Designing a nanobody against FlgB

The nanobody covers a surface formed by two helical stretches of FlgB, a rod protein of the bacterial flagellar basal body. One offers mostly small and nonpolar side chains around a glutamine, while the other mixes leucines with polar and charged residues.

Target sequence: MALVGLERALDVLVMRAQVLAGNLANASTPGYLRRDVPFYEAMRTALAGQPLSRVPTRLDMTSAVRGDGNNTTPEKELAALTETSLLYRTILQLTEKGLAQLQAAITEGRRV

Starting nanobody: EVQLVESGGGLVQAGGSLRLSCVASGITISRSFIAWYRQPPGNERDWVATIILGFVYYADSVKGRFTVSRDNAKNTLYLQMNSLEPEDTATYYCWDIGLNIWGQGTLVTVSS

This is the structural model for those sequences.
């Protein structure tokens, strides 16, 4: 996997985490509609090394709306944050390993 | 082995301040998504704040009064609580979102 793809995936994960934390901060805001990143599509594009002009965010018009017009569910926002946090940690570790392997290959190549 | 240990709780008069600490081992706080939660006596846990890579999000009930910071050298997350009210009385927890690991909690009691 190319290091550029891992770096772009980290950007998607950070943006998603910020959006989900923002939803939590608005869990008591009347009329608030939660936002998310189109996660599968954005991650697939990023990991493939394809350019992302920016990480898209979209209103979620499909989640159940409470009596105050708010459609957040704090438990569900936290579950998505958990998923995002785990992937961020994993991708960061892969990025660090990839950088170390590239550095070793460059050093070995200089002997030729 | 991952551990989170909270400290700094105690008895304080209304209008006072306390600083809570969450010391981590087995993880790096600066690379983790960490939340502060609180559980008032006899009630469910309430979200207080979340830190994501230096971005902090707060519940409405604590905005402007509570501040999250961290010391990366000490691998420690802080919750500075100012202008405390009796409603802030609770056991405060730090939580590693991705690993679903909670600290043991530290009790804060705000007297009127």
């Amino acid at each position: 996997m190319a290091l550029v793809g891992l770096e772009r995936a980290l950007d998607v994960l950070v943006m998603r985490a910020q959006v989900l934390a923002g939803n939590l901060a608005n869990a008591s805001t009347p009329g608030y509609l939660r936002r998310d990143v189109p996660f599968y599509e954005a991650m697939r594009t990023a990991l493939a090394g394809q350019p992302l002009s920016r990480v898209p965010t979209r209103l979620d018009m499909t989640s159940a709306v409470r009596g105050d017009g708010n459609n957040t569910t704090p438990e569900k926002e936290l579950a998505a944050l958990t998923e995002t946090s785990l992937l961020y940690r994993t991708i960061l570790q892969l990025t660090e390993k990839g950088l170390a392997q590239l550095q070793a290959a460059i050093t070995e190549g200089r002997r030729v | 082995e991952v551990q989170l240990v909270e400290s700094g709780g105690g008895l304080v008069q209304a209008g006072g301040s306390l600083r809570l600490s969450c010391v981590a081992s087995g993880i790096t706080i600066s690379r983790s998504f960490i939340a502060w939660y609180r559980q008032p006596p006899g009630n469910e846990r309430d979200w207080v704040a979340t830190i994501i890579l230096g971005f902090v999000y707060y519940a409405d009930s604590v905005k402007g009064r509570f501040t999250v910071s961290r010391d990366n050298a000490k691998n420690t997350l802080y919750l500075q609580m100012n202008s405390l009210e009796p409603e802030d009385t609770a056991t405060y927890y730090c939580w590693d979102i991705g690993l679903n690991i909670w600290g043991q909690g530290t009790l804060v009691t705000v007297s009127s």

The structures and all effects on binding are a prediction model's presumably sensible guesses, not measurements. Numbering runs sequentially along each chain rather than by an antibody scheme. Mutations are always in the nanobody and are made on the working design, the best one so far.

What does R31K/F55K do to the starting design? In CDR1, R31 lies against target L92 and forms a salt bridge with target E96; in CDR2, F55 rests on target Q18.

Result: A large predicted gain, and this becomes the working design. K31 keeps both contacts, while K55 only grazes Q18. Binder I52 and I97 pick up target Q18 and S85, respectively, and binder F33 leaves target T84. Lysine may suit the polar surroundings of position 55 better than a ring, though the two mutations are not separated here.

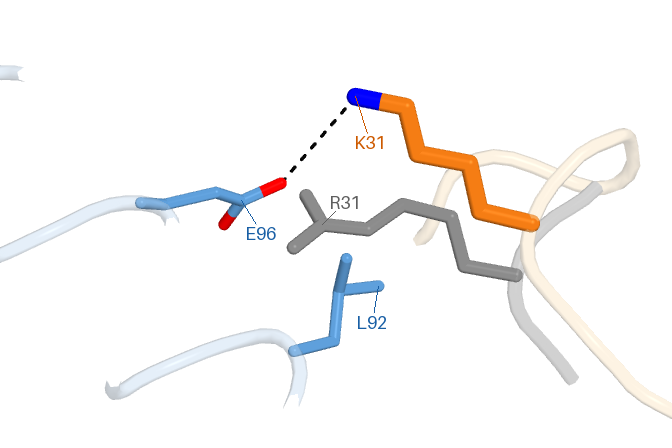
R31K beside target L92 and E96, with the old side chain gray, the new one orange and target residues blue. These views use one predicted model apiece and draw its polar contacts as dashes; the description keeps to bonds found in a majority of the models.

How does Y57V/I97S fare? Y57 in CDR2 covers target Q18, A21 and G22, and I97 in CDR3 meets target L81, T82 and S85.

Result: The pair is expected to reduce affinity and is dropped. V57 shifts to target A21, L24 and A25, while S97 trades its packing for a hydrogen bond to target S85, which probably cannot repay the lost nonpolar contact.

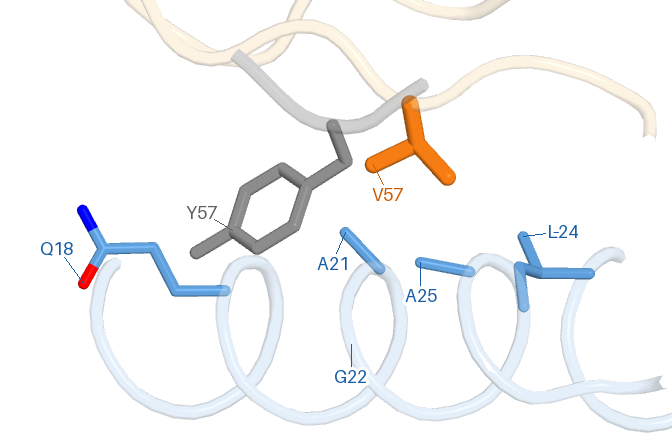
Y57V with target Q18, A21, G22, L24 and A25.

What if both new lysines become glutamine, in K31Q/K55Q? K31 touches target L92 and pairs with E96, while K55 brushes target Q18.

Result: Binding is predicted to weaken, so the lysines stay. Q31 keeps L92 but loses the salt bridge, a plausible cause. Q55 remains marginal, and binder G98 adds a backbone hydrogen bond to target S85.

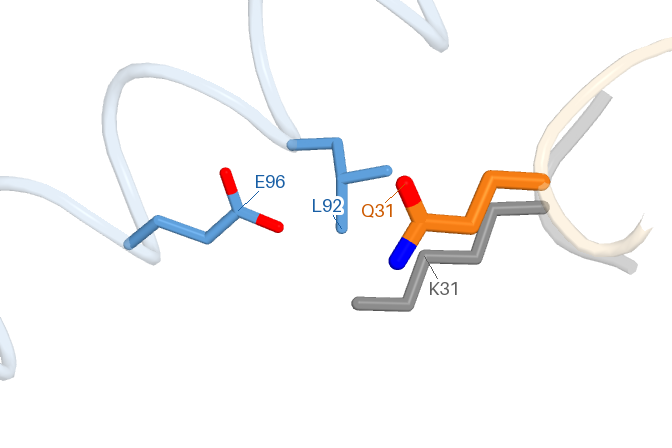
K31Q with target L92 and E96.

Does one hydroxyl matter? Y57F removes it from the ring lying over target Q18, A21 and G22.

Result: The mutation is predicted to stabilize the complex and is carried forward. F57 covers the same residues, while target Q18 gains a backbone hydrogen bond with binder I52 and closer contact with binder K55. Perhaps the plain ring lets CDR2 settle more snugly.

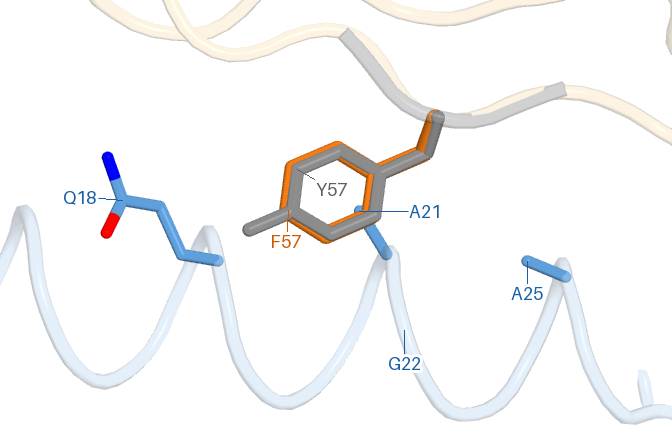
Y57F with target Q18, A21, G22 and A25.

What follows from K55L/F57Y? K55 now leans on target Q18, and F57 spans target Q18, A21 and G22.

Result: A large predicted loss. L55 still touches Q18, but Y57 does not, and binder I52 loses both its packing and its hydrogen bond there. The restored hydroxyl probably undoes the previous gain, and leucine may add to the cost.

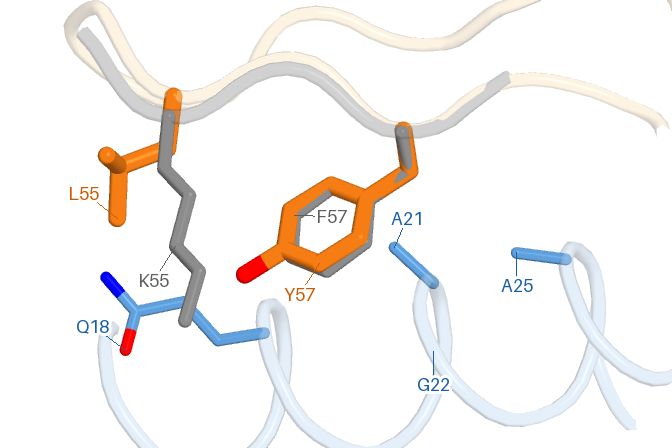
K55L/F57Y with target Q18, A21, G22 and A25.

How do the larger side chains of F57W/L99F behave? F57 sits on target Q18, A21 and G22, and L99 in CDR3 lies along target R89.

Result: They are expected to reduce affinity sharply. W57 exchanges G22 for target A25, F99 stays on R89, and Q18 loses its hydrogen bond with binder I52 and its contact with binder K55. The bulkier indole may displace CDR2, though F99 could share the blame.

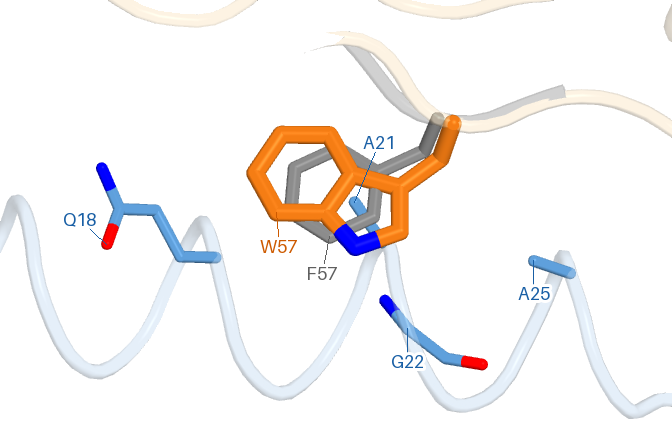
F57W with target Q18, A21, G22 and A25.

What about I27E/F33L in CDR1? I27 hardly reaches target R89, while F33 contacts target A17, S85 and Y88.

Result: The complex is predicted to be greatly destabilized, and the nanobody cannot be placed reliably. F33 bridges both helical stretches, so losing its ring is a plausible cause, as is the new charge.

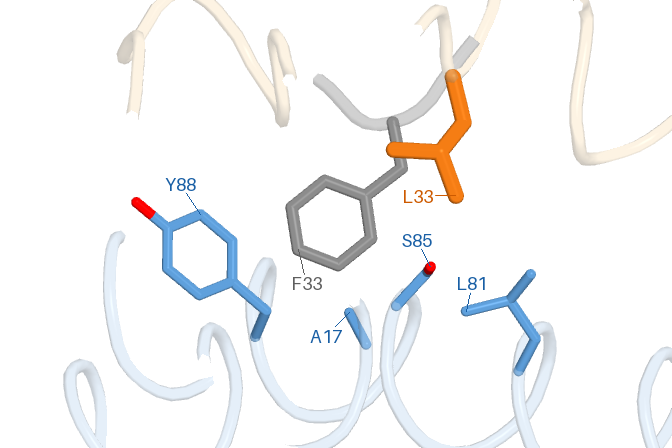
F33L with target A17, L81, S85 and Y88.

What happens with two polar replacements, F57Q/L99R? F57 covers the patch around target A21, and L99 touches target R89.

Result: Binding is predicted to weaken greatly, with no dependable bound arrangement. Glutamine gives up a flat nonpolar face, and arginine may be repelled by R89.

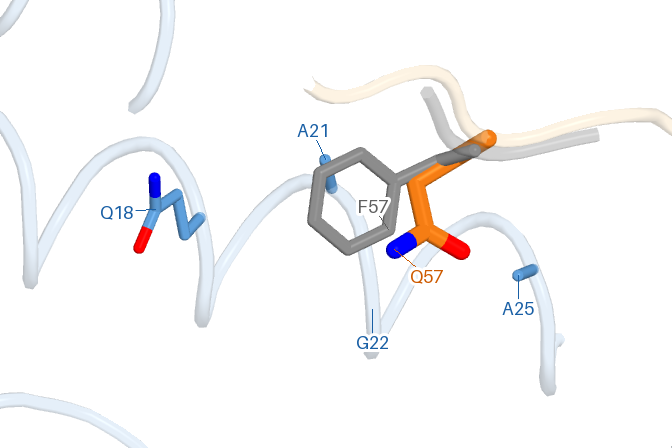
F57Q with target Q18, A21, G22 and A25.

And F57L/L99R, which keeps a nonpolar residue over target A21 while again replacing the leucine beside target R89?

Result: Another large predicted loss, without a trustworthy structure. Leucine may be a poor substitute for the ring, or the arginine common to both designs may be responsible.

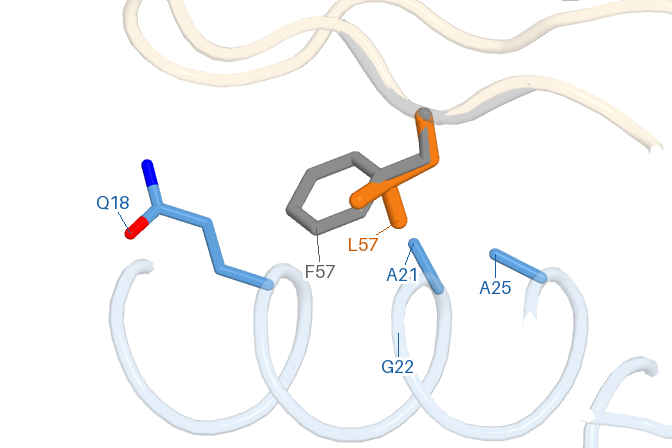
F57L laid onto the earlier design's pose, with target Q18, A21, G22 and A25.

What does restoring arginine with K31R do, where lysine contacts target L92 and E96?

Result: Predicted affinity is essentially unchanged, and the working design keeps K31. Arginine makes the same packing and salt bridge, suggesting that either positive residue serves and that the first gain comes mainly from F55K.

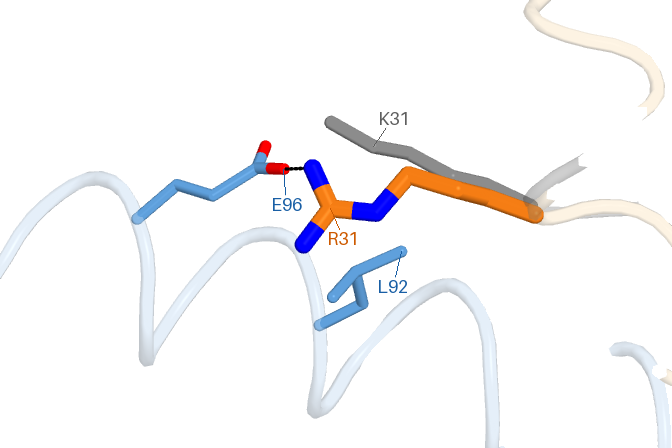
K31R with target L92 and E96.

Where does I52V/I97P lead? I52 in CDR2 touches target A17 and Q18, with a backbone hydrogen bond to the latter, and I97 rests on target L81, T82 and S85.

Result: It is predicted to destabilize the complex. V52 preserves its contacts, but P97 retains only T82. That lost packing probably outweighs a new backbone hydrogen bond from binder G98 to S85.

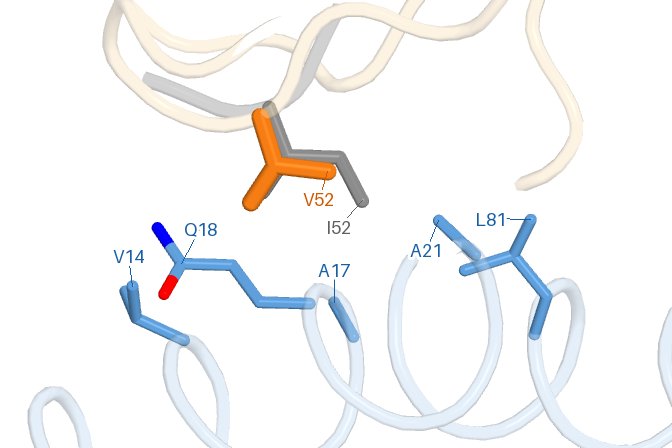
I52V with target V14, A17, Q18, A21 and L81.

What comes of F33A/I97S? F33 meets target A17, S85 and Y88, and I97 meets target L81, T82 and S85.

Result: A steep drop in affinity is expected, and no convincing complex emerges. Shrinking both side chains likely leaves the middle of the interface underfilled.

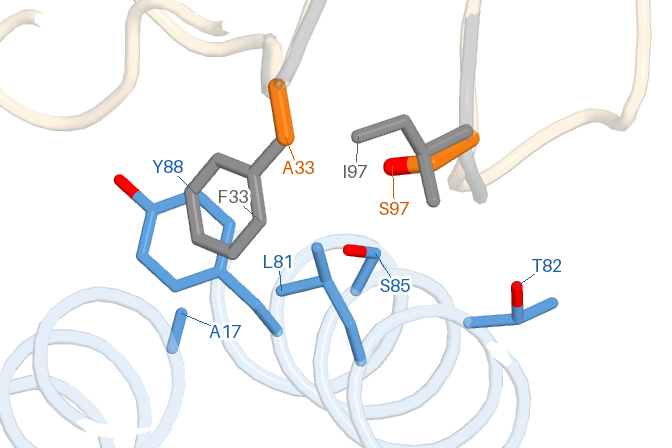
F33A/I97S laid onto the earlier design's pose, with target A17, L81, T82, S85 and Y88.

What is the effect of I29L, at a CDR1 position with no consistent target contact?

Result: No appreciable change in binding is predicted, so I29 stays. L29 also makes no lasting contact, and binder L53 slips off target Y88 at little apparent cost.

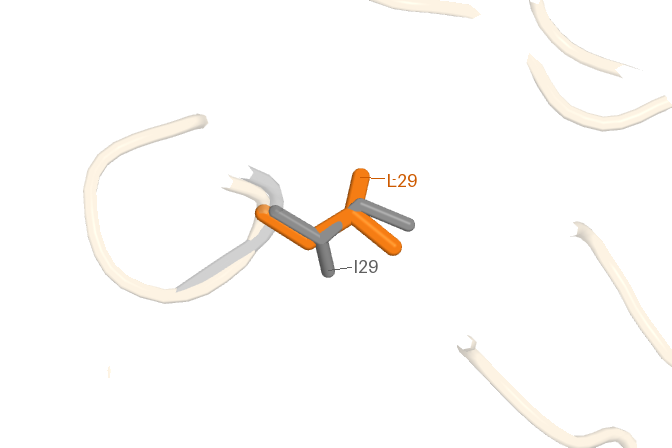
I29L, with no target residue close enough to be drawn.

How does CDR2 respond to F57L/Y58K? F57 lies over target Q18, A21 and G22, while Y58 skims target A25.

Result: The predicted loss is large, and the nanobody's placement is uncertain. Leucine at 57 has now fared badly with two different partners, which points to a need for the ring without proving it.

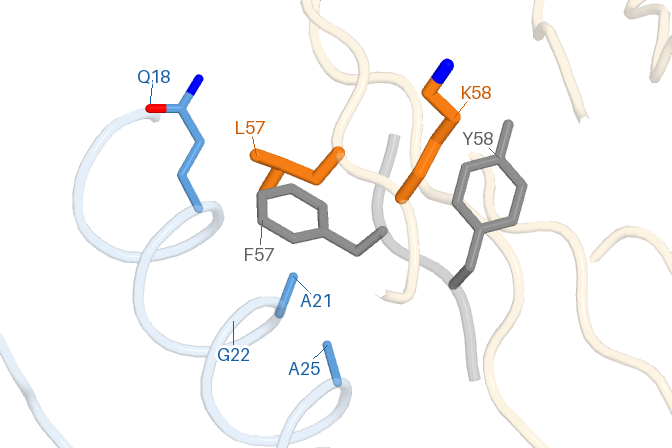
F57L/Y58K with target Q18, A21, G22 and A25.

What does F33L do alone, replacing the ring among target A17, S85 and Y88?

Result: It is predicted to weaken binding severely, leaving no reliable pose. This mutation is thus damaging even without I27E, presumably because leucine cannot fill the space between the helices as phenylalanine does.

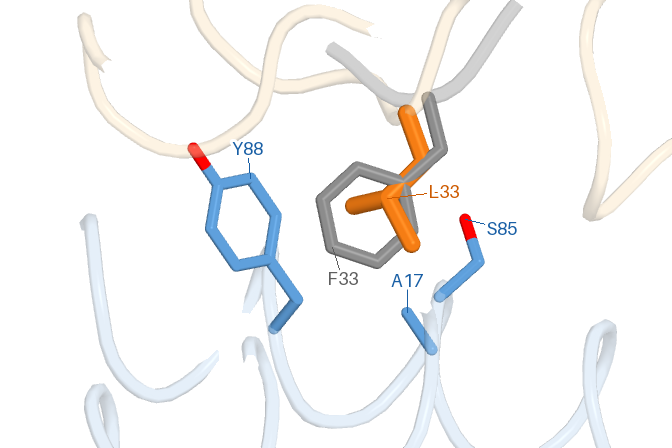
F33L with target A17, S85 and Y88.

What about K31R/T50I? K31 contacts target L92 and E96, while T50 in CDR2 has no steady partner on FlgB.

Result: The pair is expected to enhance affinity and joins the working design. R31 keeps those contacts and adds a backbone hydrogen bond to target Y88. I50 takes over target L81 from binder I97, and binder L53 leaves Y88. Since K31R alone changes little, nonpolar packing by I50 is the likelier cause, although the two may cooperate.

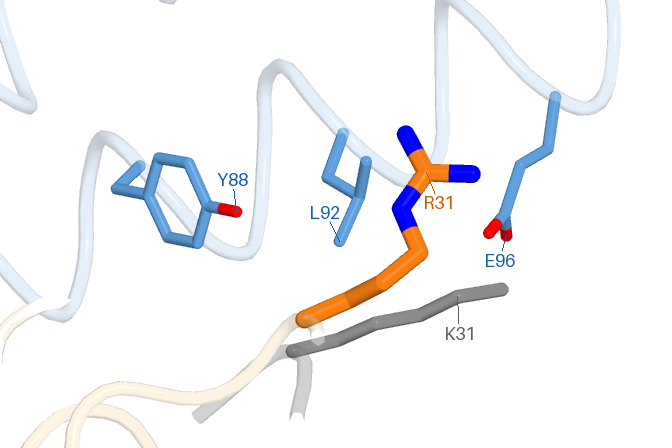
K31R with target Y88, L92 and E96.

This last design is the best overall, a large predicted gain over the start, with a confidently modelled interface. Position 31 is back to arginine, so the net change is T50I/F55K/Y57F.

Final nanobody: EVQLVESGGGLVQAGGSLRLSCVASGITISRSFIAWYRQPPGNERDWVAIIILGKVFYADSVKGRFTVSRDNAKNTLYLQMNSLEPEDTATYYCWDIGLNIWGQGTLVTVSS

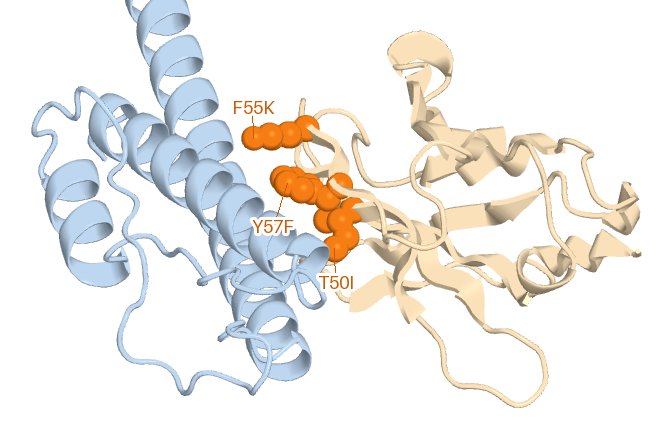
The final complex, with FlgB pale blue, the nanobody pale orange and side chains that differ from the start as orange spheres.

What, then, does FlgB want from a binder? The predictions favor a closely fitted nonpolar center: F33 between the helices, F57 over target Q18, A21, G22 and A25, I50 against target L81, and I97 on target T82 and S85. Around it, they favor arginine or lysine at 31 facing target E96, and K55 with I52 at target Q18. Binder S32 and D96 make polar contacts with target R89, binder W47 covers target L24 and A25, and binder W95 meets target L78, though none of these is tested by mutation.

The clearest thing to avoid is losing the ring at 33. The predictions also disfavor tyrosine at 57 and, on the weaker evidence of paired mutations, other replacements for F57, serine or proline at 97, a neutral residue at 31, and arginine at 99 beside target R89.